Engineer: A lone arginine sits in a loop at an otherwise helical site on our target, a HEAT repeat domain-containing protein from Eubacterium sp. AF19-12LB. The binder is a nanobody, numbered sequentially along its chain.

Target: MKHEKVEFTKINIYAVLYNLGRKEYFDNLVSMLNSKKYQNRNSVVNSLNDIANEDNKDMIINLLLEHKKKETAMSVIYTINDVIKEIEEMDDDDEESDE

Starting nanobody: EVQLAESGGGLVEPGGSLRLSCAASGRIDNIILMGWGRQAPGKQRELVATITSDGETIYVDSVKGRFTISRDNAKNTVYLQMNSLKPEDTAVYYCNAARLLGYSSYPLSWGQGTQVTVSS

The two are predicted to dock like this:
Amino acid sequence: MKHEKVEFTKINIYAVLYNLGRKEYFDNLVSMLNSKKYQNRNSVVNSLNDIANEDNKDMIINLLLEHKKKETAMSVIYTINDVIKEIEEMDDDDEESDE
Amino acid sequence: EVQLAESGGGLVEPGGSLRLSCAASGRIDNIILMGWGRQAPGKQRELVATITSDGETIYVDSVKGRFTISRDNAKNTVYLQMNSLKPEDTAVYYCNAARLLGYSSYPLSWGQGTQVTVSS
Repeated sequence: MKHEKVEFTKINIYAVLYNLGRKEYFDNLVSMLNSKKYQNRNSVVNSLNDIANEDNKDMIINLLLEHKKKETAMSVIYTINDVIKEIEEMDDDDEESDE
Repeated sequence: EVQLAESGGGLVEPGGSLRLSCAASGRIDNIILMGWGRQAPGKQRELVATITSDGETIYVDSVKGRFTISRDNAKNTVYLQMNSLKPEDTAVYYCNAARLLGYSSYPLSWGQGTQVTVSS
């Protein structure tokens, strides 16, 4: 009944802790890609997008591409594709700056 | 959306104690963690203590055994009990909170800060 909420809450706690500088929680977050509920796997993918930065973006893209090979839920696959595009576009914003 | 109000800072002698409080108001539903950071002059802000909605507590190593974070859920208030204070603990202490909204976490909300000075 509340088991999906427990996993969902943990996914988001791990992402916030990572952004607070507790980078050891990255592995906890990634491990939640093993969730049996596709909704929670989607949440992990979105959380990886939320924590992406110039230092970790290549690692996150590679993890998402590797997971996509075994992912069976089409909604998660579409979310992975969208997230990779967003992470890759982080550099493109600088090209449109006011110089 | 979430407002954070810190209190309890001040001047204390080495070895002394202070208790910081932080009350959350506004949009406080689905807070998944609250905590404290600190920033000493010339240093980056560092995480001090965090309490999660499922009761986990996390501390920076330099305060383990001396500081205790706790939460009063009825008051939406987090406390930091600071014992055995050292001059190195001198900093502005900031309360923080994160809310879960939809499928992603919100950026951390931070309070205005409260000065703690440990002075010989």

What holds them together?

Analyst: That arginine, R22, hydrogen-bonds to the backbone of binder Y59. Nearby, the target's I13, V16, L17 and L20 form a hydrophobic patch covered by the binder's CDR loops and framework L47, while CDR3 also reaches target F8 and N12. All the structures and outcomes we discuss come from computation, with no experiment behind them.

Engineer: With that as the baseline, what about T52L/S53I in CDR2, together with Y103P in CDR3?

Analyst: Predicted stability is essentially unchanged, so the baseline stays. Leucine packs against target I13 as threonine did, and isoleucine only grazes target T9. Proline gives up the tyrosine's contact with target F8, and binder L33 loses target L17. The more hydrophobic CDR2 finds no new partner.

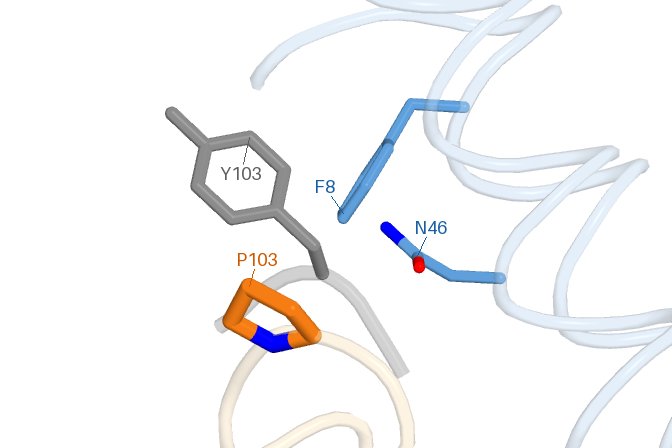
Binder edit Y103P near target F8 and N46, with the old side chain gray, the new one orange and target residues blue. Dashes in these pictures mark polar contacts in a single prediction; the discussion ignores those that don't recur across predictions.

Engineer: And T50Y/E56F in CDR2, with A98V in CDR3?

Analyst: That candidate is predicted to destabilize the complex, and its placement is uncertain. Binder A98 sits against target V16, while T50 skims target L17 and L20, and E56 skims target Y25. Every replacement is bulkier, so crowding is plausible, but I can't assign it to one edit.

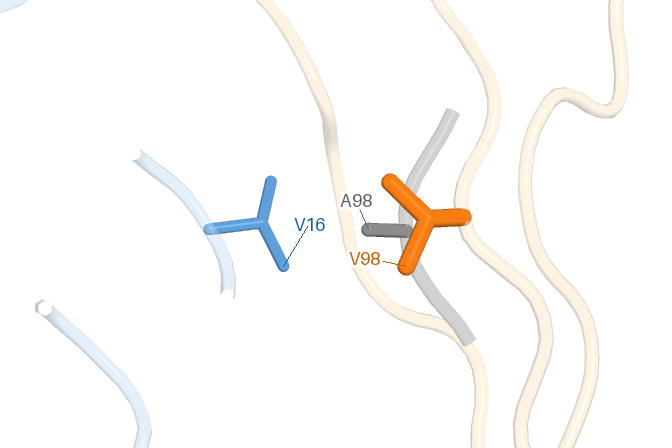
Binder edit A98V beside target V16.

Engineer: How about I28T, in CDR1?

Analyst: It makes no real difference to the prediction and isn't kept. Neither side chain touches the target consistently. A hydrogen bond appears elsewhere, between binder S105 and target N12, without evident benefit.

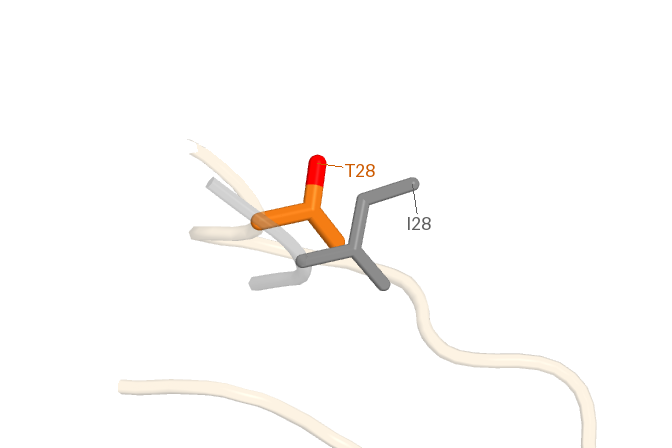
Binder edit I28T, with no target residue close enough to draw.

Engineer: What does L33I do, also in CDR1?

Analyst: The complex is predicted to be about as stable, and leucine stays. Isoleucine is equally large and hydrophobic, and covers the same target V16 and L17. Binder Y59 loses its backbone bond to target R22 at no apparent net cost.

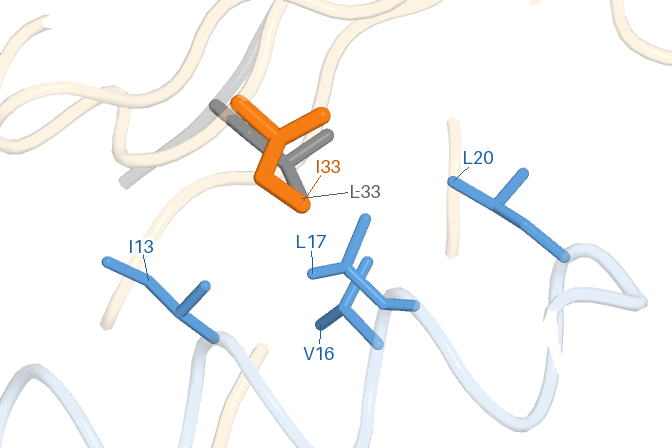
Binder edit L33I among target I13, V16, L17 and L20.

Engineer: What about L100N/S104T/S105R, all in CDR3?

Analyst: Together they are predicted to destabilize the complex, with no reliable binding arrangement. Binder L100 packs against target F8 and N12, while the serines only brush target N12 and D50. Putting a polar amide beside F8's ring may be costly, though the other edits could contribute.

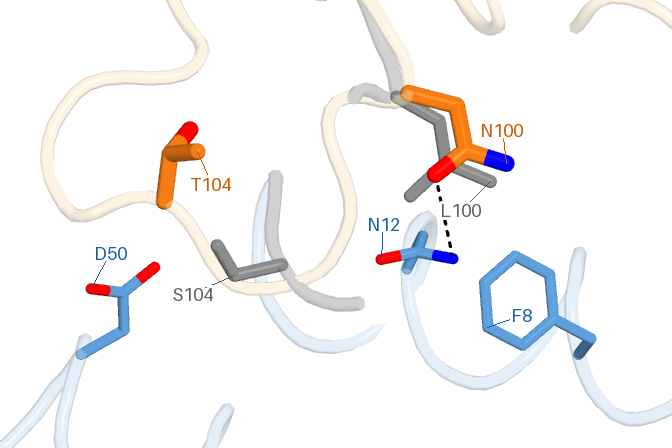
Binder edits L100N and S104T near target F8, N12 and D50.

Engineer: And P107R alone, further along CDR3?

Analyst: This edit is predicted to stabilize the complex greatly, and it enters the baseline. Neither proline nor arginine contacts the target steadily. Instead, binder Y103 gains a backbone hydrogen bond to target N12 and packs on target S43, while binder S104 bonds to S43's backbone. Binder I58 loses target L17, and L100 loses target F8. I infer that removing proline's constraint lets CDR3 settle against the polar surface, although arginine may have its own effect.

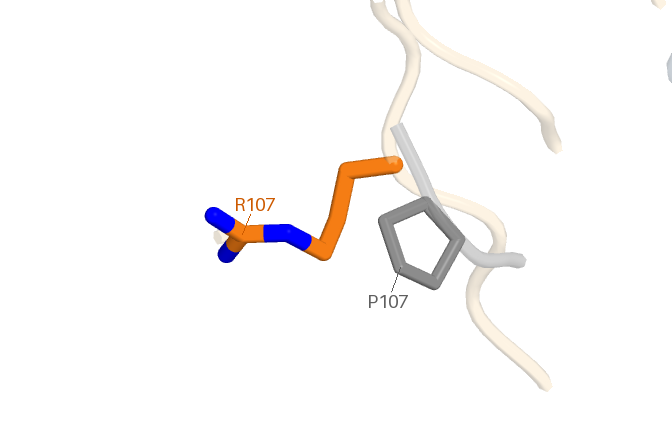
Binder edit P107R, with no target residue near enough to show.

Engineer: From there, what about L33Q/S104N/S105H?

Analyst: The prediction is a strongly destabilized complex. Glutamine brings a polar group to the hydrophobic patch, keeping target V16 but losing L17. Asparagine rests against target S43 and N46 without serine's hydrogen bonds to S43, and histidine merely grazes target N12. Binder Y103 also loses its N12 bond and S43 packing. Both the hydrophobic and polar contacts suffer, so either could be responsible.

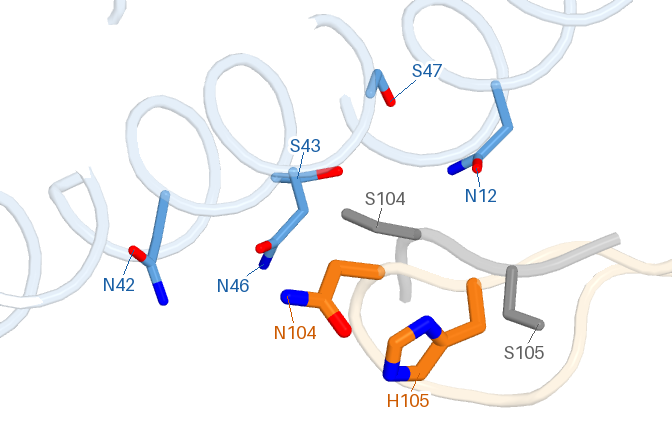
Binder edits S104N and S105H near target N12, N42, S43, N46 and S47.

Engineer: How does T52L/T57K/Y103P fare?

Analyst: It is predicted to stabilize the complex, and all three edits join P107R in the baseline. Leucine still packs on target I13, and position 57 stays clear of the target. Proline keeps the contact with target F8 and the backbone bonds to target N12 and S43, though not the packing on S43. Binder S105 gains a backbone bond to N12, and Y106 now packs against it. T52L and Y103P brought no gain alongside S53I earlier, so context may matter, but no edit here is isolated.

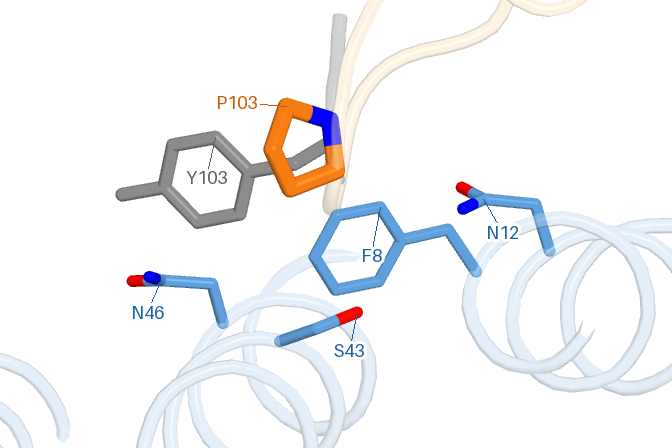
Binder edit Y103P with target F8, N12, S43 and N46.

Engineer: What happens with Y59W/S105T/L108R?

Analyst: They are predicted to destabilize the complex substantially. Tryptophan only brushes target R22, losing the backbone bond. Threonine preserves the bond to target N12, and binder I58 picks up target Y25. Arginine, in CDR3, still lies against target L20, but brings a charge where two leucines meet in the baseline. That mismatch is my suspect, though it remains an inference.

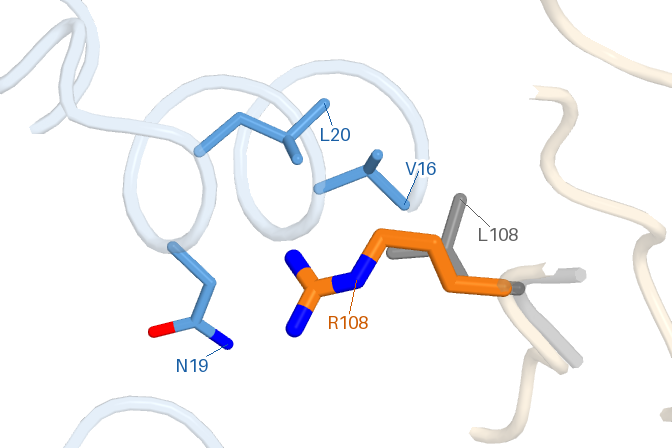
Binder edit L108R beside target V16, N19 and L20.

Engineer: And Y106W, in CDR3?

Analyst: Modelled stability holds level, so tyrosine stays. It packs on target N12, V16 and D50 and hydrogen-bonds to N19 and D50. Tryptophan loses those bonds but packs on N12, V16 and N19. Its broader ring may compensate.

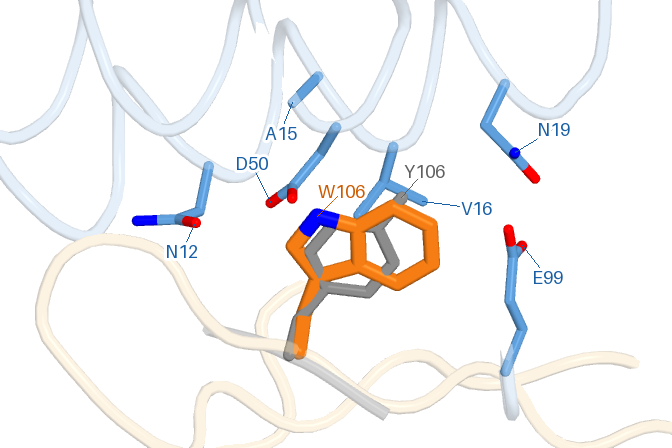
Binder edit Y106W with target N12, A15, V16, N19, D50 and E99.

Engineer: What about L33Y?

Analyst: A large destabilization is predicted, and the nanobody can no longer be placed with confidence. Leucine fits against target V16 and L17, and isoleucine serves about as well. Tyrosine's rigid ring and hydroxyl are probably too bulky and polar for that spot.

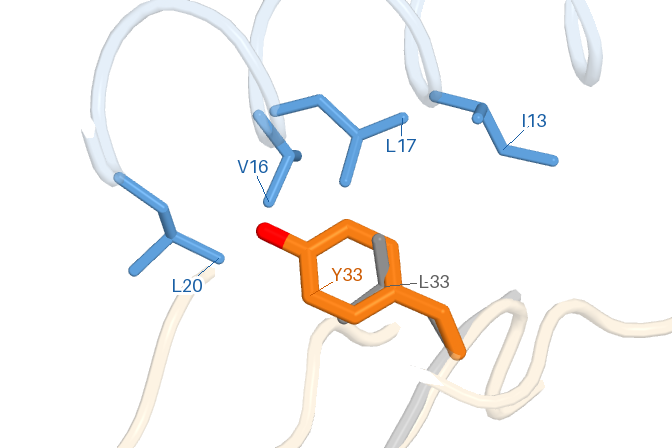
Binder edit L33Y laid onto the earlier design's pose, with target I13, V16, L17 and L20.

Engineer: How about I58F/Y59E/Y106F?

Analyst: This combination is predicted to destabilize the complex severely. F58 still meets target L17, but E59 loses steady contact with target R22. F106 packs on target N12, A15 and V16, without the hydroxyl to bond to N19 and D50. It lacks tryptophan's extra surface too, which may matter, as might the added bulk at binder position 58.

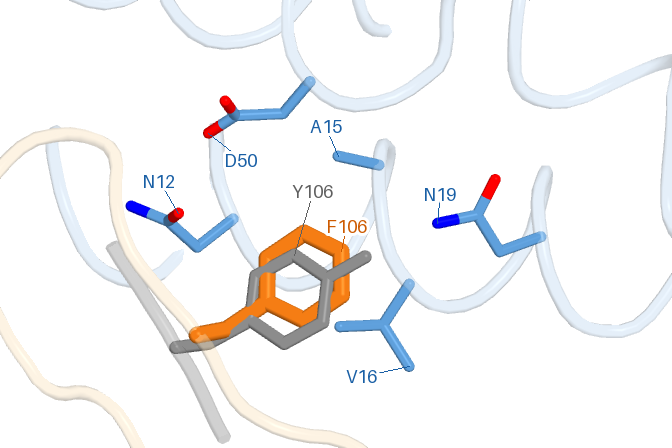
Binder edit Y106F with target N12, A15, V16, N19 and D50.

Engineer: And P103T by itself?

Analyst: Threonine is predicted to destabilize the complex. It retains the packing on target F8 and the backbone bonds to target N12 and S43, so the contacts don't explain the loss. In this baseline, proline may help hold CDR3 in its binding shape.

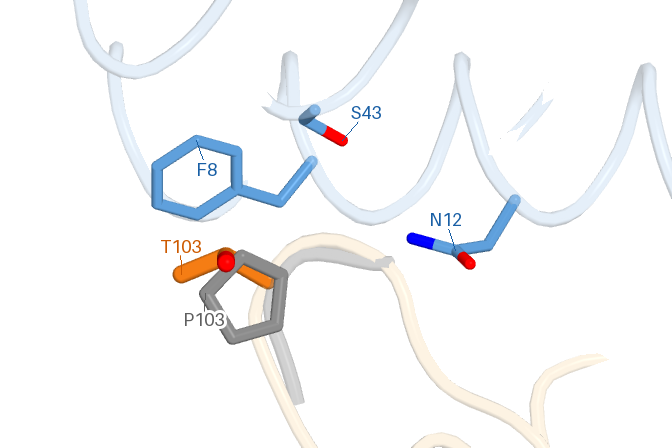
Binder edit P103T near target F8, N12 and S43.

Engineer: What does L100Y do?

Analyst: It is predicted neither to stabilize nor to destabilize the complex appreciably, and isn't adopted. Leucine packs on target N12, while tyrosine also reaches K5, F8 and T9. The backbone bonds shift from binder P103 to its neighbors: G102 and S104 bond to target N12, and S104 to target S43. Wider coverage brings no clear gain.

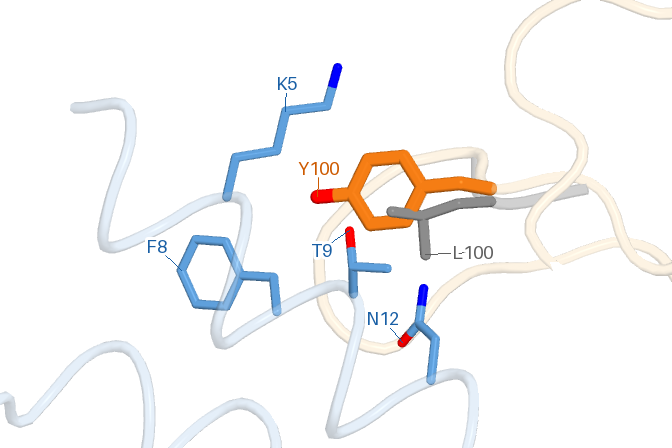
Binder edit L100Y against target K5, F8, T9 and N12.

Engineer: What about G102K, in the same loop?

Analyst: The complex is predicted to be destabilized. Both residues only skim target N12, but binder Y106 trades its packing on N12 for target A15. Glycine allows backbone angles that lysine disfavors, so the edit may distort the loop.

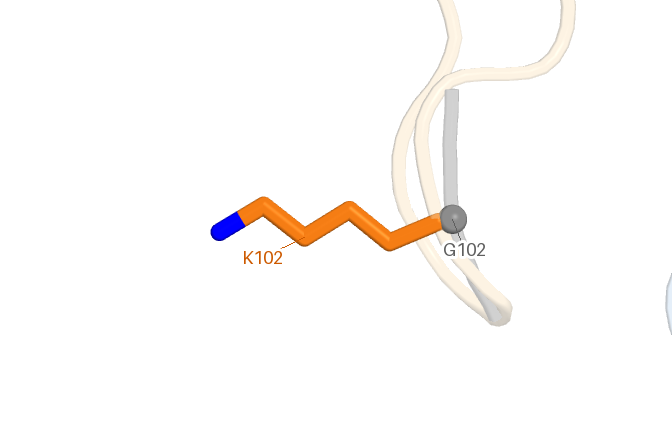
Binder edit G102K, with no target residue within drawing range.

Engineer: And L52T/S53Q/P103I?

Analyst: These are predicted to destabilize the complex. Threonine still touches target I13, and glutamine just grazes target T9. Isoleucine keeps proline's contacts and adds packing on target S43, yet binder Y106 loses its packing on target N12. This fits a preference for proline at 103, though the CDR2 edits may share responsibility.

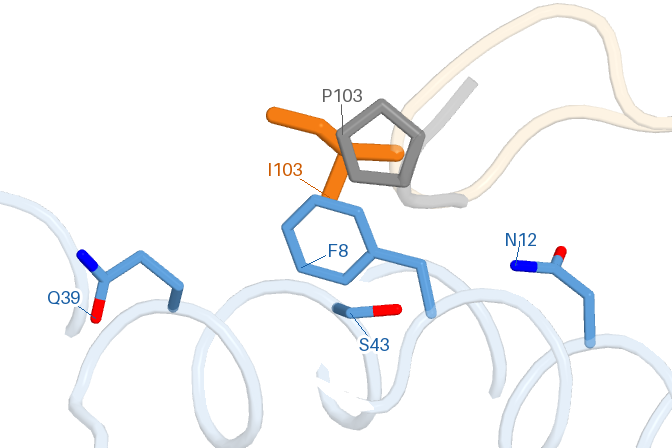
Binder edit P103I with target F8, N12, Q39 and S43.

Engineer: How does Y59E do alone?

Analyst: Predicted stability hardly moves, and the baseline stands. Glutamate could pair with an arginine, but it only brushes target R22, and the backbone bond disappears. That bond therefore looks dispensable, and the large loss with I58F/Y59E/Y106F probably needs at least one of the phenylalanines.

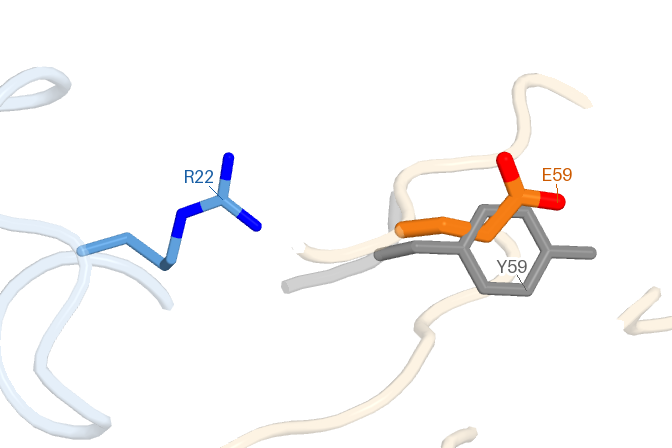
Binder edit Y59E beside target R22.

Engineer: Which design comes out best overall?

Analyst: The one carrying T52L/T57K/Y103P/P107R. It is predicted to form a far more stable complex than the starting nanobody, with a confidently modelled interface.

Final nanobody: EVQLAESGGGLVEPGGSLRLSCAASGRIDNIILMGWGRQAPGKQRELVATILSDGEKIYVDSVKGRFTISRDNAKNTVYLQMNSLKPEDTAVYYCNAARLLGPSSYRLSWGQGTQVTVSS

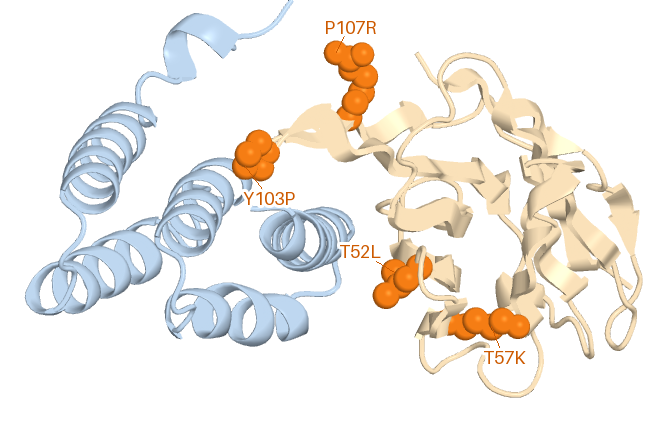
The whole final complex, with the target pale blue, the binder pale orange and side chains that differ from the start as orange spheres.

Engineer: So what does this target want from a binder?

Analyst: The predictions favor hydrophobic cover for target I13, V16, L17 and L20, supplied by binder I32, L33, L47, L52, I58, A98, L108 and W110. Position 33 suits leucine or isoleucine, and tyrosine is one to avoid. Glutamine at 33, arginine at 108 and extra bulk at 50, 58 or 98 are doubtful, though seen only in combinations.

They also favor a CDR3 shaped to hydrogen-bond with target N12 and S43. That means arginine rather than proline at binder position 107 and, in that setting, glycine at 102 and proline at 103, against target F8, with the serines at 104 and 105 retained. Position 106 takes tyrosine or tryptophan, and position 100 takes leucine or tyrosine. An acid at 59, facing target R22, offers no predicted gain, and added contacts alone are no guarantee of one.